An arginine stands on a helix of our target, Stage 0 sporulation protein A homolog, with a leucine beside it and a glutamate one turn away. That mixture of charge and grease is the surface our nanobody faces.

Here is the target: MARIMVAEDEKQMQDIIVEYMRRGGHSCVTAEDGIEALALLKEDCADLLILDVMMPHLDGFTVCRLVRERSGIPIILLTARAAEEDKLKGYEFGADDYMTKPFSPRVLLAKVNALLRRTSARELEAEALSAGKITLMPSARKVYVDGQEAALTHMEYELLFFFLSHPGMVFTREQLLDRIWGYDFAGNSRTVDTHVKTLRQKLGSEGQWIVTLIRSGYKFEVRL

And here is the starting nanobody: QVQLQESGGGLVQPGGSLRLSCAASGRTLDDYIVSWFRQAPGKEREFVATAIFNYDLTFYADSVQGRFTVSRDNAKNTVYLQMNSLKPEDTAVYYCAIEPLNSPYGEDEYWGQGTQVTVSS

Predicted complex (target, then binder):
């Protein structure tokens, strides 16, 4: 199904995660520290990264940021730190989701599957979406801004695809959470704000078309 | 605190080479992640290369892979970016940046002032 990298220095935790990912039909590659994770990722060996924040030699936040220099694969951070500010900082470094220890391995597998959701038949049949200088090609899952490929995270891509599919429509932060992260997502609406911020930055001048509406949420509208 | 000084930029013809230097003062680079970024006019700042020298790890953007090489001189506390087979698309201001290996929130990131590289016939 998919290749999951599990970067976790505690062997018992790593083995439990690996067991549940394999029960879900995935194969696993393991790393015991952040340096090993980076070395393995040079080989393009994973479709999703489960990444413990507290690892020897190189912490998971730094691994996440460095991976994002070259890759948009889904990243789930694991940490003992539950504070909202720490979670939002993880998203700013490019994580797609966040799990607080202790966690249910069954819930972790559900998050993995949600992030790996295969392109629907609708998405496979969709023509390229264009607005302003933005082109999104669903069949290749690629985004271009003014002809230059933009390196989006998985959630940034899904957010942009949603906006391009609903031009001019207003969505509340709660609606965006439900539609894109899923109804059972345990995070709060500030997750949306963080991903919109990083998406805008990556779109450059075209980020202005993601319009903030005070008290209402967001819409996507190109204005000439 | 750490201060970074880039040098070695300039004007070069396509196919030429330049070596950029990033001299650090205040601390050794042994436990730092060293990165190079560039920014062309009107474009977003983009990743060029990263090195974690004590672990012999280097990473390059696809656009520069095989043409650029990061190295260091510990005696001079200086990092180098060797740029070969330069193209007009490589024209940009180049920045070096460092951060400690174990800084879970990216605190203590330090940036140089930048050095201009222009590739033009």
């Amino acid at each position: 199904m998919a290749r999951i990298m599990v970067a976790e220095d505690e062997k018992q935790m790593q083995d439990i995660i690996v067991e549940y990912m394999r029960r879900g039909g995935h194969s696993c590659v393991t790393a015991e520290d952040g340096i090993e994770a980076l070395a393995l990722l040079k080989e393009d060996c994973a479709d999703l990264l489960i990444l413990d924040v507290m690892m020897p030699h190189l912490d998971g936040f730094t691994v996440c940021r460095l991976v994002r220099e070259r890759s948009g694969i889904p990243i789930i951070l694991l940490t003992a730190r539950a504070a909202e500010e720490d979670k939002l900082k993880g998203y700013e470094f490019g994580a797609d989701d966040y799990m607080t220890k202790p966690f249910s391995p069954r819930v972790l597998l559900a998050k993995v599957n949600a992030l790996l959701r295969r392109t629907s038949a609708r998405e496979l049949e969709a023509e390229a979406l264009s607005a302003g200088k933005i082109t999104l090609m669903p069949s290749a899952r690629k985004v271009y801004v003014d002809g230059q490929e933009a390196a989006l995270t998985h959630m940034e891509y899904e957010l942009l695809f949603f906006f391009l599919s609903h031009p001019g429509m207003v969505f509340t932060r709660e609606q965006l959470l439900d539609r894109i992260w899923g109804y059972d997502f345990a995070g709060n609406s500030r997750t949306v704000d963080t991903h919109v911020k990083t998406l805008r930055q990556k779109l450059g001048s075209e980020g202005q078309w993601i319009v903030t509406l005070i008290r209402s949420g967001y819409k996507f509208e190109v204005r000439l | 605190q750490v201060q970074l000084q880039e040098s070695g930029g300039g004007l070069v013809q396509p196919g030429g080479s330049l070596r950029l230097s990033c001299a650090a003062s205040g601390r050794t680079l042994d436990d730092y992640i060293v990165s190079w970024f560039r920014q062309a006019p009107g474009k977003e700042r983009e990743f060029v290369a990263t090195a974690i020298f004590n672990y012999d790890l280097t990473f390059y953007a696809d656009s520069v892979q095989g043409r650029f090489t990061v190295s260091r001189d510990n005696a001079k506390n200086t990092v180098y970016l060797q740029m070969n087979s330069l193209k007009p698309e490589d024209t940009a201001v180049y920045y070096c940046a460092i951060e400690p290996l174990n800084s879970p929130y990216g605190e203590d990131e330090y940036w140089g002032q930048g050095t201009q590289v222009t590739v033009s016939s």

Every structure and outcome you will meet is computed; none is measured. Numbering runs sequentially along each chain, without an antibody scheme.

Our arginine is target R65, and it begins in a salt bridge with E99 in the binder's CDR3 loop. CDR2 covers target I35, L38, A39 and K42, while framework F47 leans on target E69 and R70. Each round makes substitutions in the best design so far, which we call the parent.

## Round 1: Two sites in CDR3

We begin with L101R/Y105L, and computed binding goes down. In the parent, L101 rests against target L58, while Y105 hydrogen-bonds to target R81 and D86 and lies along K89. Arginine puts charge at a greasy contact, and leucine cannot make those hydrogen bonds. Either could matter, but the variant has no reliable placement to inspect.

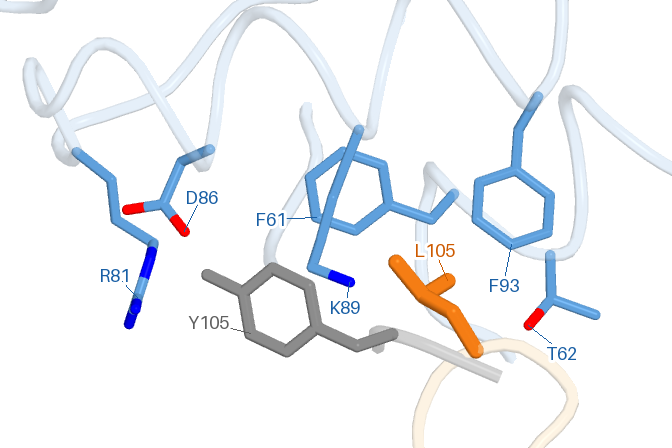
Y105L near target R81, D86 and K89, with the old side chain gray, the new one orange and target residues blue. These views use one predicted model apiece and draw its polar contacts as dashes; the text counts only contacts that most of the models share.

## Round 2: Smaller side chains

I52S/E107D ranks far worse. I52, in CDR2, meets target I35, whereas E107 has no steady partner. The variant's position is uncertain, but I suspect serine is too small and polar for that hydrophobic contact.

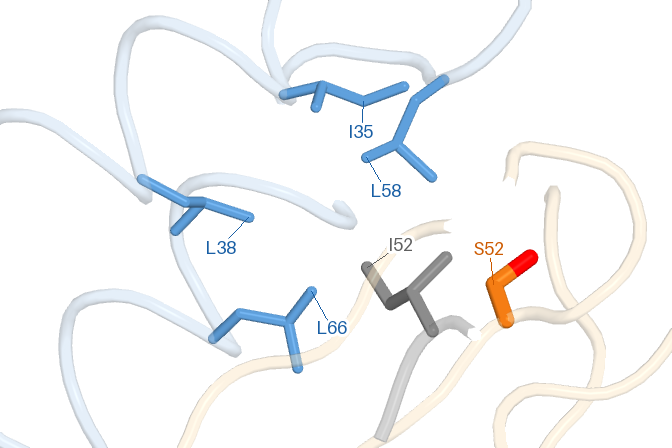
I52S beside target I35, L38, L58 and L66.

## Round 3: Threonine and arginine

With I52T/Y105R, predicted binding is greatly reduced, and no dependable complex emerges. Threonine keeps isoleucine's branching but offers target I35 less hydrocarbon. Arginine would bring positive charge toward target R81 and K89, where the tyrosine sat. We cannot separate these possible costs.

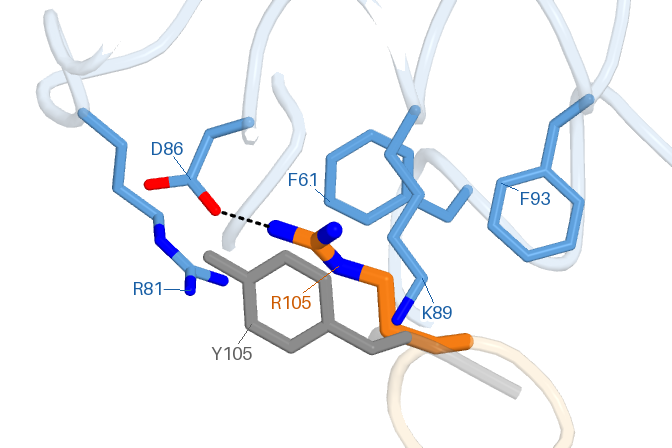
Y105R among target F61, R81, D86 and K89.

## Round 4: Neighbouring isoleucines

L101I/N102I is predicted to weaken binding sharply. In the parent's CDR3, L101 contacts target L58, and N102 grazes target H57, L58 and D59. Adjacent residues that branch close to the backbone may distort the loop, though the new geometry is too uncertain to tell.

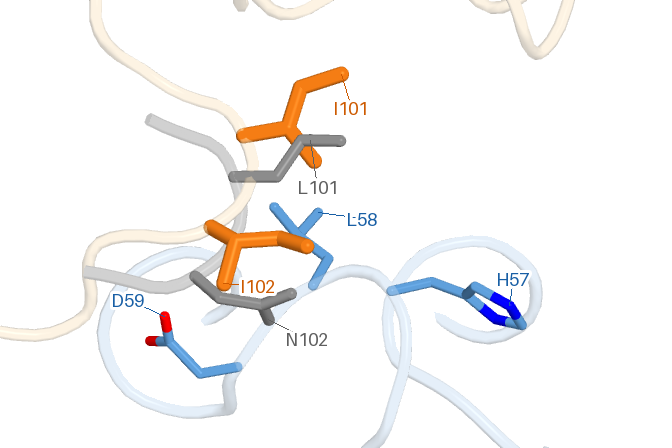
L101I/N102I alongside target H57, L58 and D59.

## Round 5: An acid in CDR2

Now F59E, alone: computed binding falls steeply. The phenylalanine lay against target L38 and K42, and with glutamate the binder finds no clear seat. You might expect an acid to suit a lysine, but the site seems to prefer a ring against the leucine and the lysine's hydrocarbon stem.

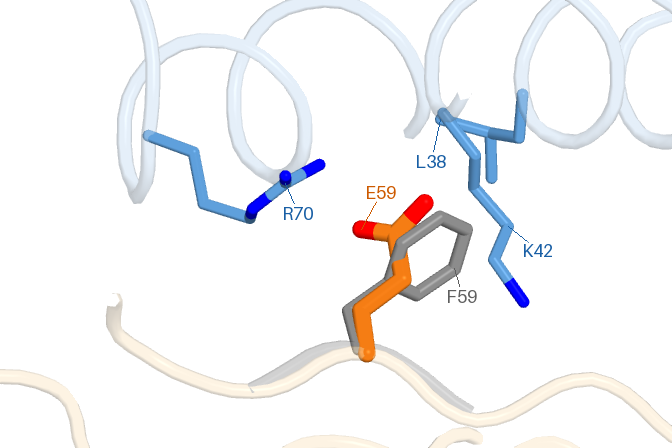
F59E, laid onto the parent's pose, with target L38, K42 and R70.

## Round 6: The CDR2 aromatics

Y55W/F59Q ranks far below the parent. Tryptophan adds bulk where Y55 met target I35, and glutamine removes the ring from target L38 and K42. The new contacts are unclear, but the result fits a need for that ring, even when no charge is introduced. The tryptophan may share the blame.

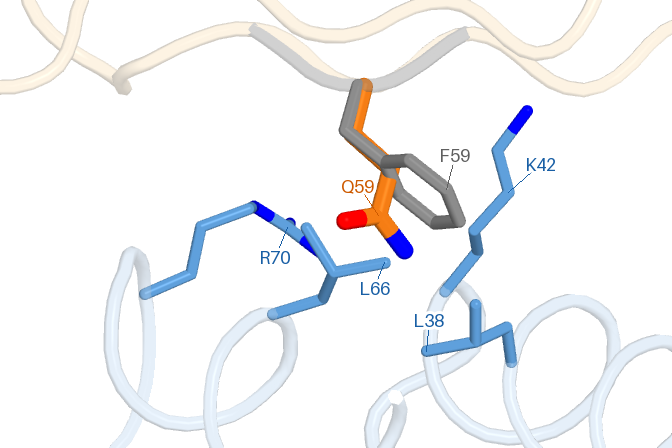
F59Q, superimposed on the parent's pose, with target L38, K42, L66 and R70.

## Round 7: A pair of lysines

Take Y55K/F59K, and predicted binding is again much reduced, with no trustworthy placement. The rings that covered target I35 and L38 become flexible, charged chains. Lost hydrophobic contact is a plausible cause, perhaps with repulsion from target K42.

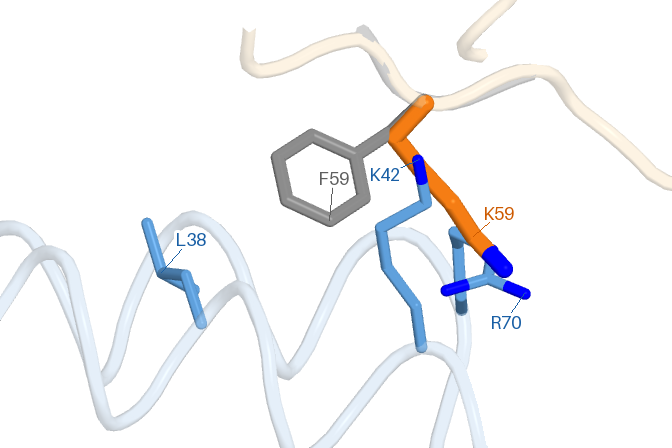
F59K, laid onto the parent's pose, near target L38, K42 and R70.

## Round 8: Reversing charges

E107R/E109R is predicted to strengthen binding. Neither CDR3 glutamate had a steady partner, and now R109 forms a salt bridge with target E69. In the framework, K43 gains a salt bridge to target D146, and E46 a hydrogen bond to target Q148.

There is some friction: R107 approaches target K89, and R109 target R65, all positively charged. The gains apparently outweigh it, although neither substitution can take sole credit. We carry both forward.

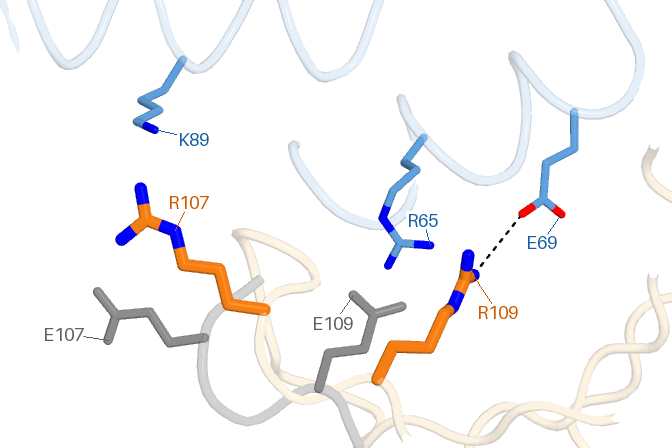
E107R/E109R with target R65, E69 and K89.

## Round 9: An isomer and an alanine

On this new parent, L57I/P104A ranks far worse. L57 fitted against target I35 and A39, while P104 only brushed target D59 and F61. Shifting a branch could spoil the CDR2 fit, and removing proline could loosen CDR3. Without a reliable complex, both remain guesses.

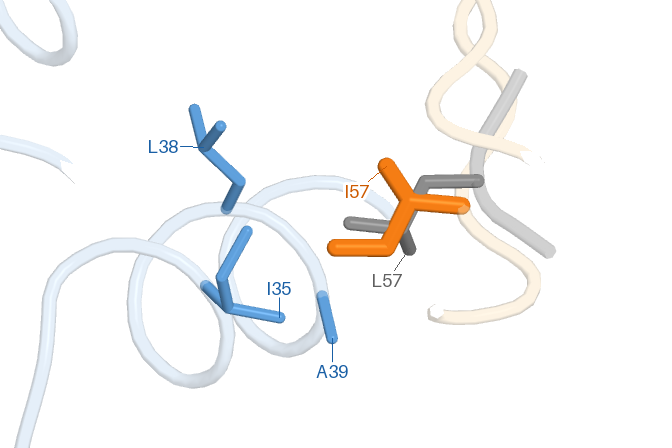
L57I beside target I35, L38 and A39.

## Round 10: Two tyrosines

Y55M/Y105L sends computed binding far down. The parent's Y55 touches target I35, and Y105 hydrogen-bonds to target R81; the variant cannot be placed with confidence. Both replacements are hydrophobic, so greasiness alone seems insufficient at one or both positions.

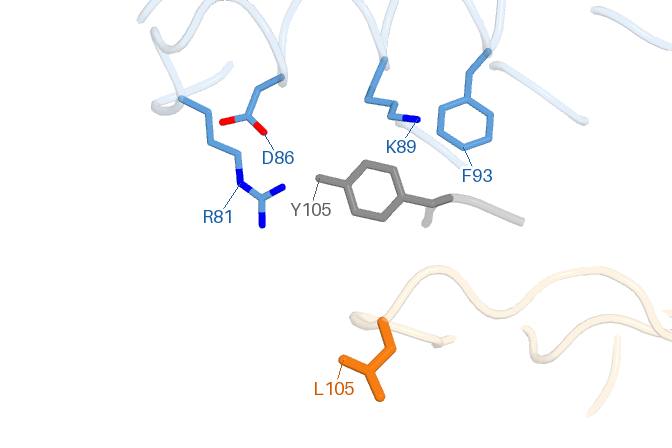
Y105L, overlaid on the parent's pose, with target R81, D86, K89 and F93.

## Round 11: Proline to valine

P104V by itself is predicted to weaken binding greatly. Proline skimmed target D59 and F61, and valine skims only D59. Elsewhere, binder K43 loses its salt bridge to target D146, and Y105 its hydrogen bond to target R81. That suggests proline helps shape the loop in this parent.

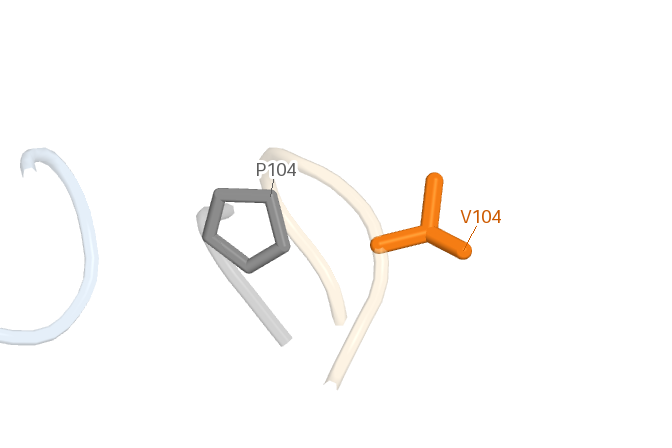
P104V, with the old binder laid onto the new pose.

## Round 12: A shorter acid

With E99D, computed binding goes up. Aspartate keeps the salt bridge to target R65 and also nestles against target T62. Binder F37 now meets target E69, and N102 hydrogen-bonds to the backbone of target H57 through both backbone and side chain.

In exchange, binder T50 loses its hydrogen bond to target E69, and L101 its close fit with target L58. Perhaps the shorter acid draws this part of CDR3 inward. D99 joins the parent.

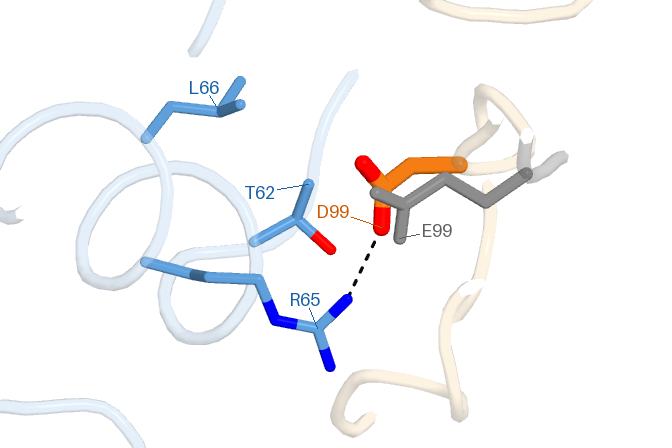
E99D with target T62, R65 and L66.

## Round 13: Branched residues in CDR2

Y55I/T58V ranks much worse. Yet isoleucine still meets target I35, and valine keeps the backbone hydrogen bond to target K42. Binder L57 even gains contact with that lysine, while Y105 loses contact with target M54. These modest shifts don't explain so large a drop.

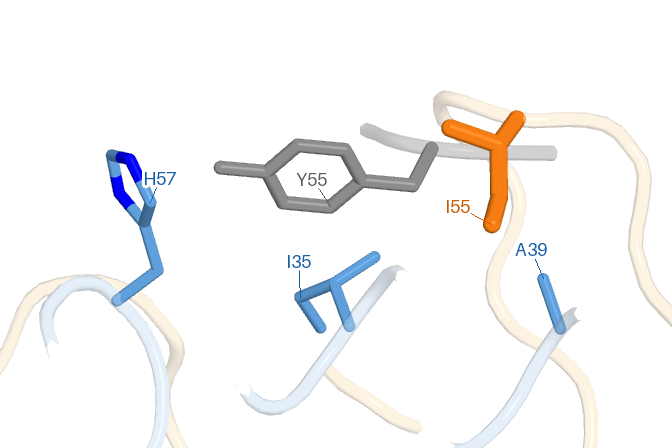
Y55I near target I35, A39 and H57.

## Round 14: Both CDR3 prolines

With P100F/P104V, predicted binding is improved. P100 had no steady contact, whereas phenylalanine lightly touches target L58. Valine grazes target V53 and M54 as well as D59, which proline already reached. Binder N102 loses its packing and side-chain hydrogen bond with target H57.

Remember that P104V alone ranked far worse. F100, the inherited D99, or both may let the loop accommodate valine; such faint contacts don't settle it. Both substitutions go forward.

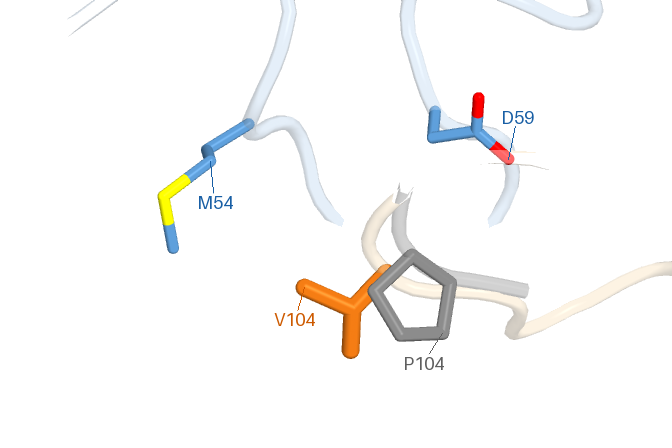
P104V beside target M54 and D59.

## Round 15: Tyrosine and phenylalanine

F59Y/L101F brings a large fall in computed binding. Tyrosine stays against target K42 and R70, but trades packing with target L38 for a hydrogen bond to its backbone. L101 had brushed target I35, H57 and L58; phenylalanine settles on I35. Framework E44 loses its backbone hydrogen bond to target Q148. Either enlarged side chain might tilt the binder, and we keep the parent.

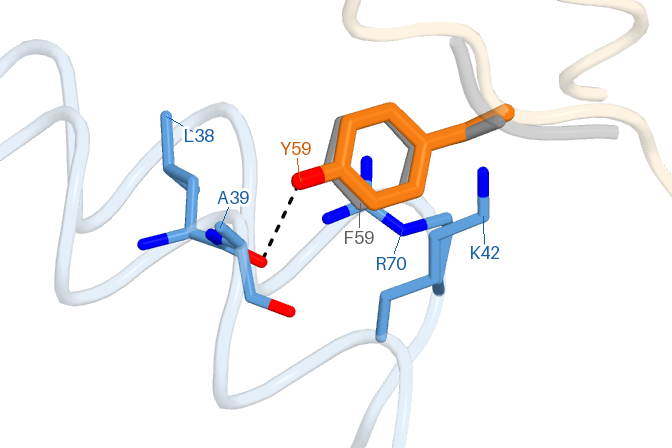
F59Y with target L38, A39, K42 and R70.

## What this target wants

The best design comes from round 14, carries E99D/P100F/P104V/E107R/E109R, and ranks far better than the start, with a confidently predicted interface.

Its sequence is: QVQLQESGGGLVQPGGSLRLSCAASGRTLDDYIVSWFRQAPGKEREFVATAIFNYDLTFYADSVQGRFTVSRDNAKNTVYLQMNSLKPEDTAVYYCAIDFLNSVYGRDRYWGQGTQVTVSS

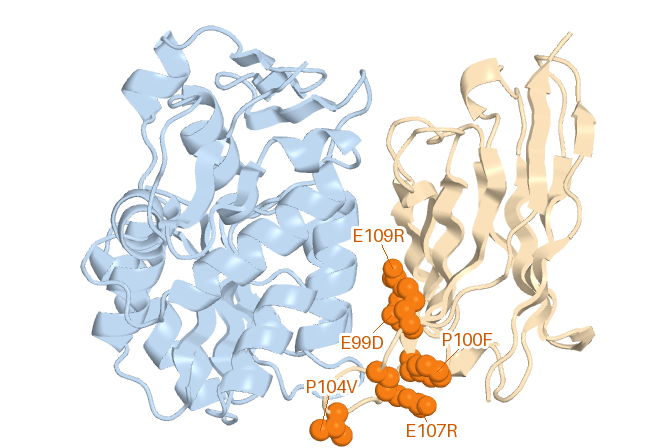
The whole final complex, target pale blue and binder pale orange, with side chains that differ from the start as orange spheres.

The predictions favor a hydrophobic CDR2, with I52 and Y55 on target I35, L57 on target L38 and A39, and F59 against target L38, K42 and R70. Every variant replacing one of these ranks far worse, even with conservative changes, though only F59E is tested alone.

Around our opening arginine, they favor complementary charges: a short acid at binder position 99 for target R65, and arginine at 109 for target E69, introduced together with R107. Framework F37 and F47 also cover that glutamate, while framework K43, E44 and E46 reach target Q148.

They also favor keeping tyrosine at binder position 105, which ends up against target V53, M54, F61 and R81; variants with leucine or arginine there rank worse, always with a second substitution. So, for predicted binding, avoid putting charged or small polar residues into the hydrophobic CDR2 patch, and don't assume V104 transfers by itself: it is favored here only in the company of D99 and F100.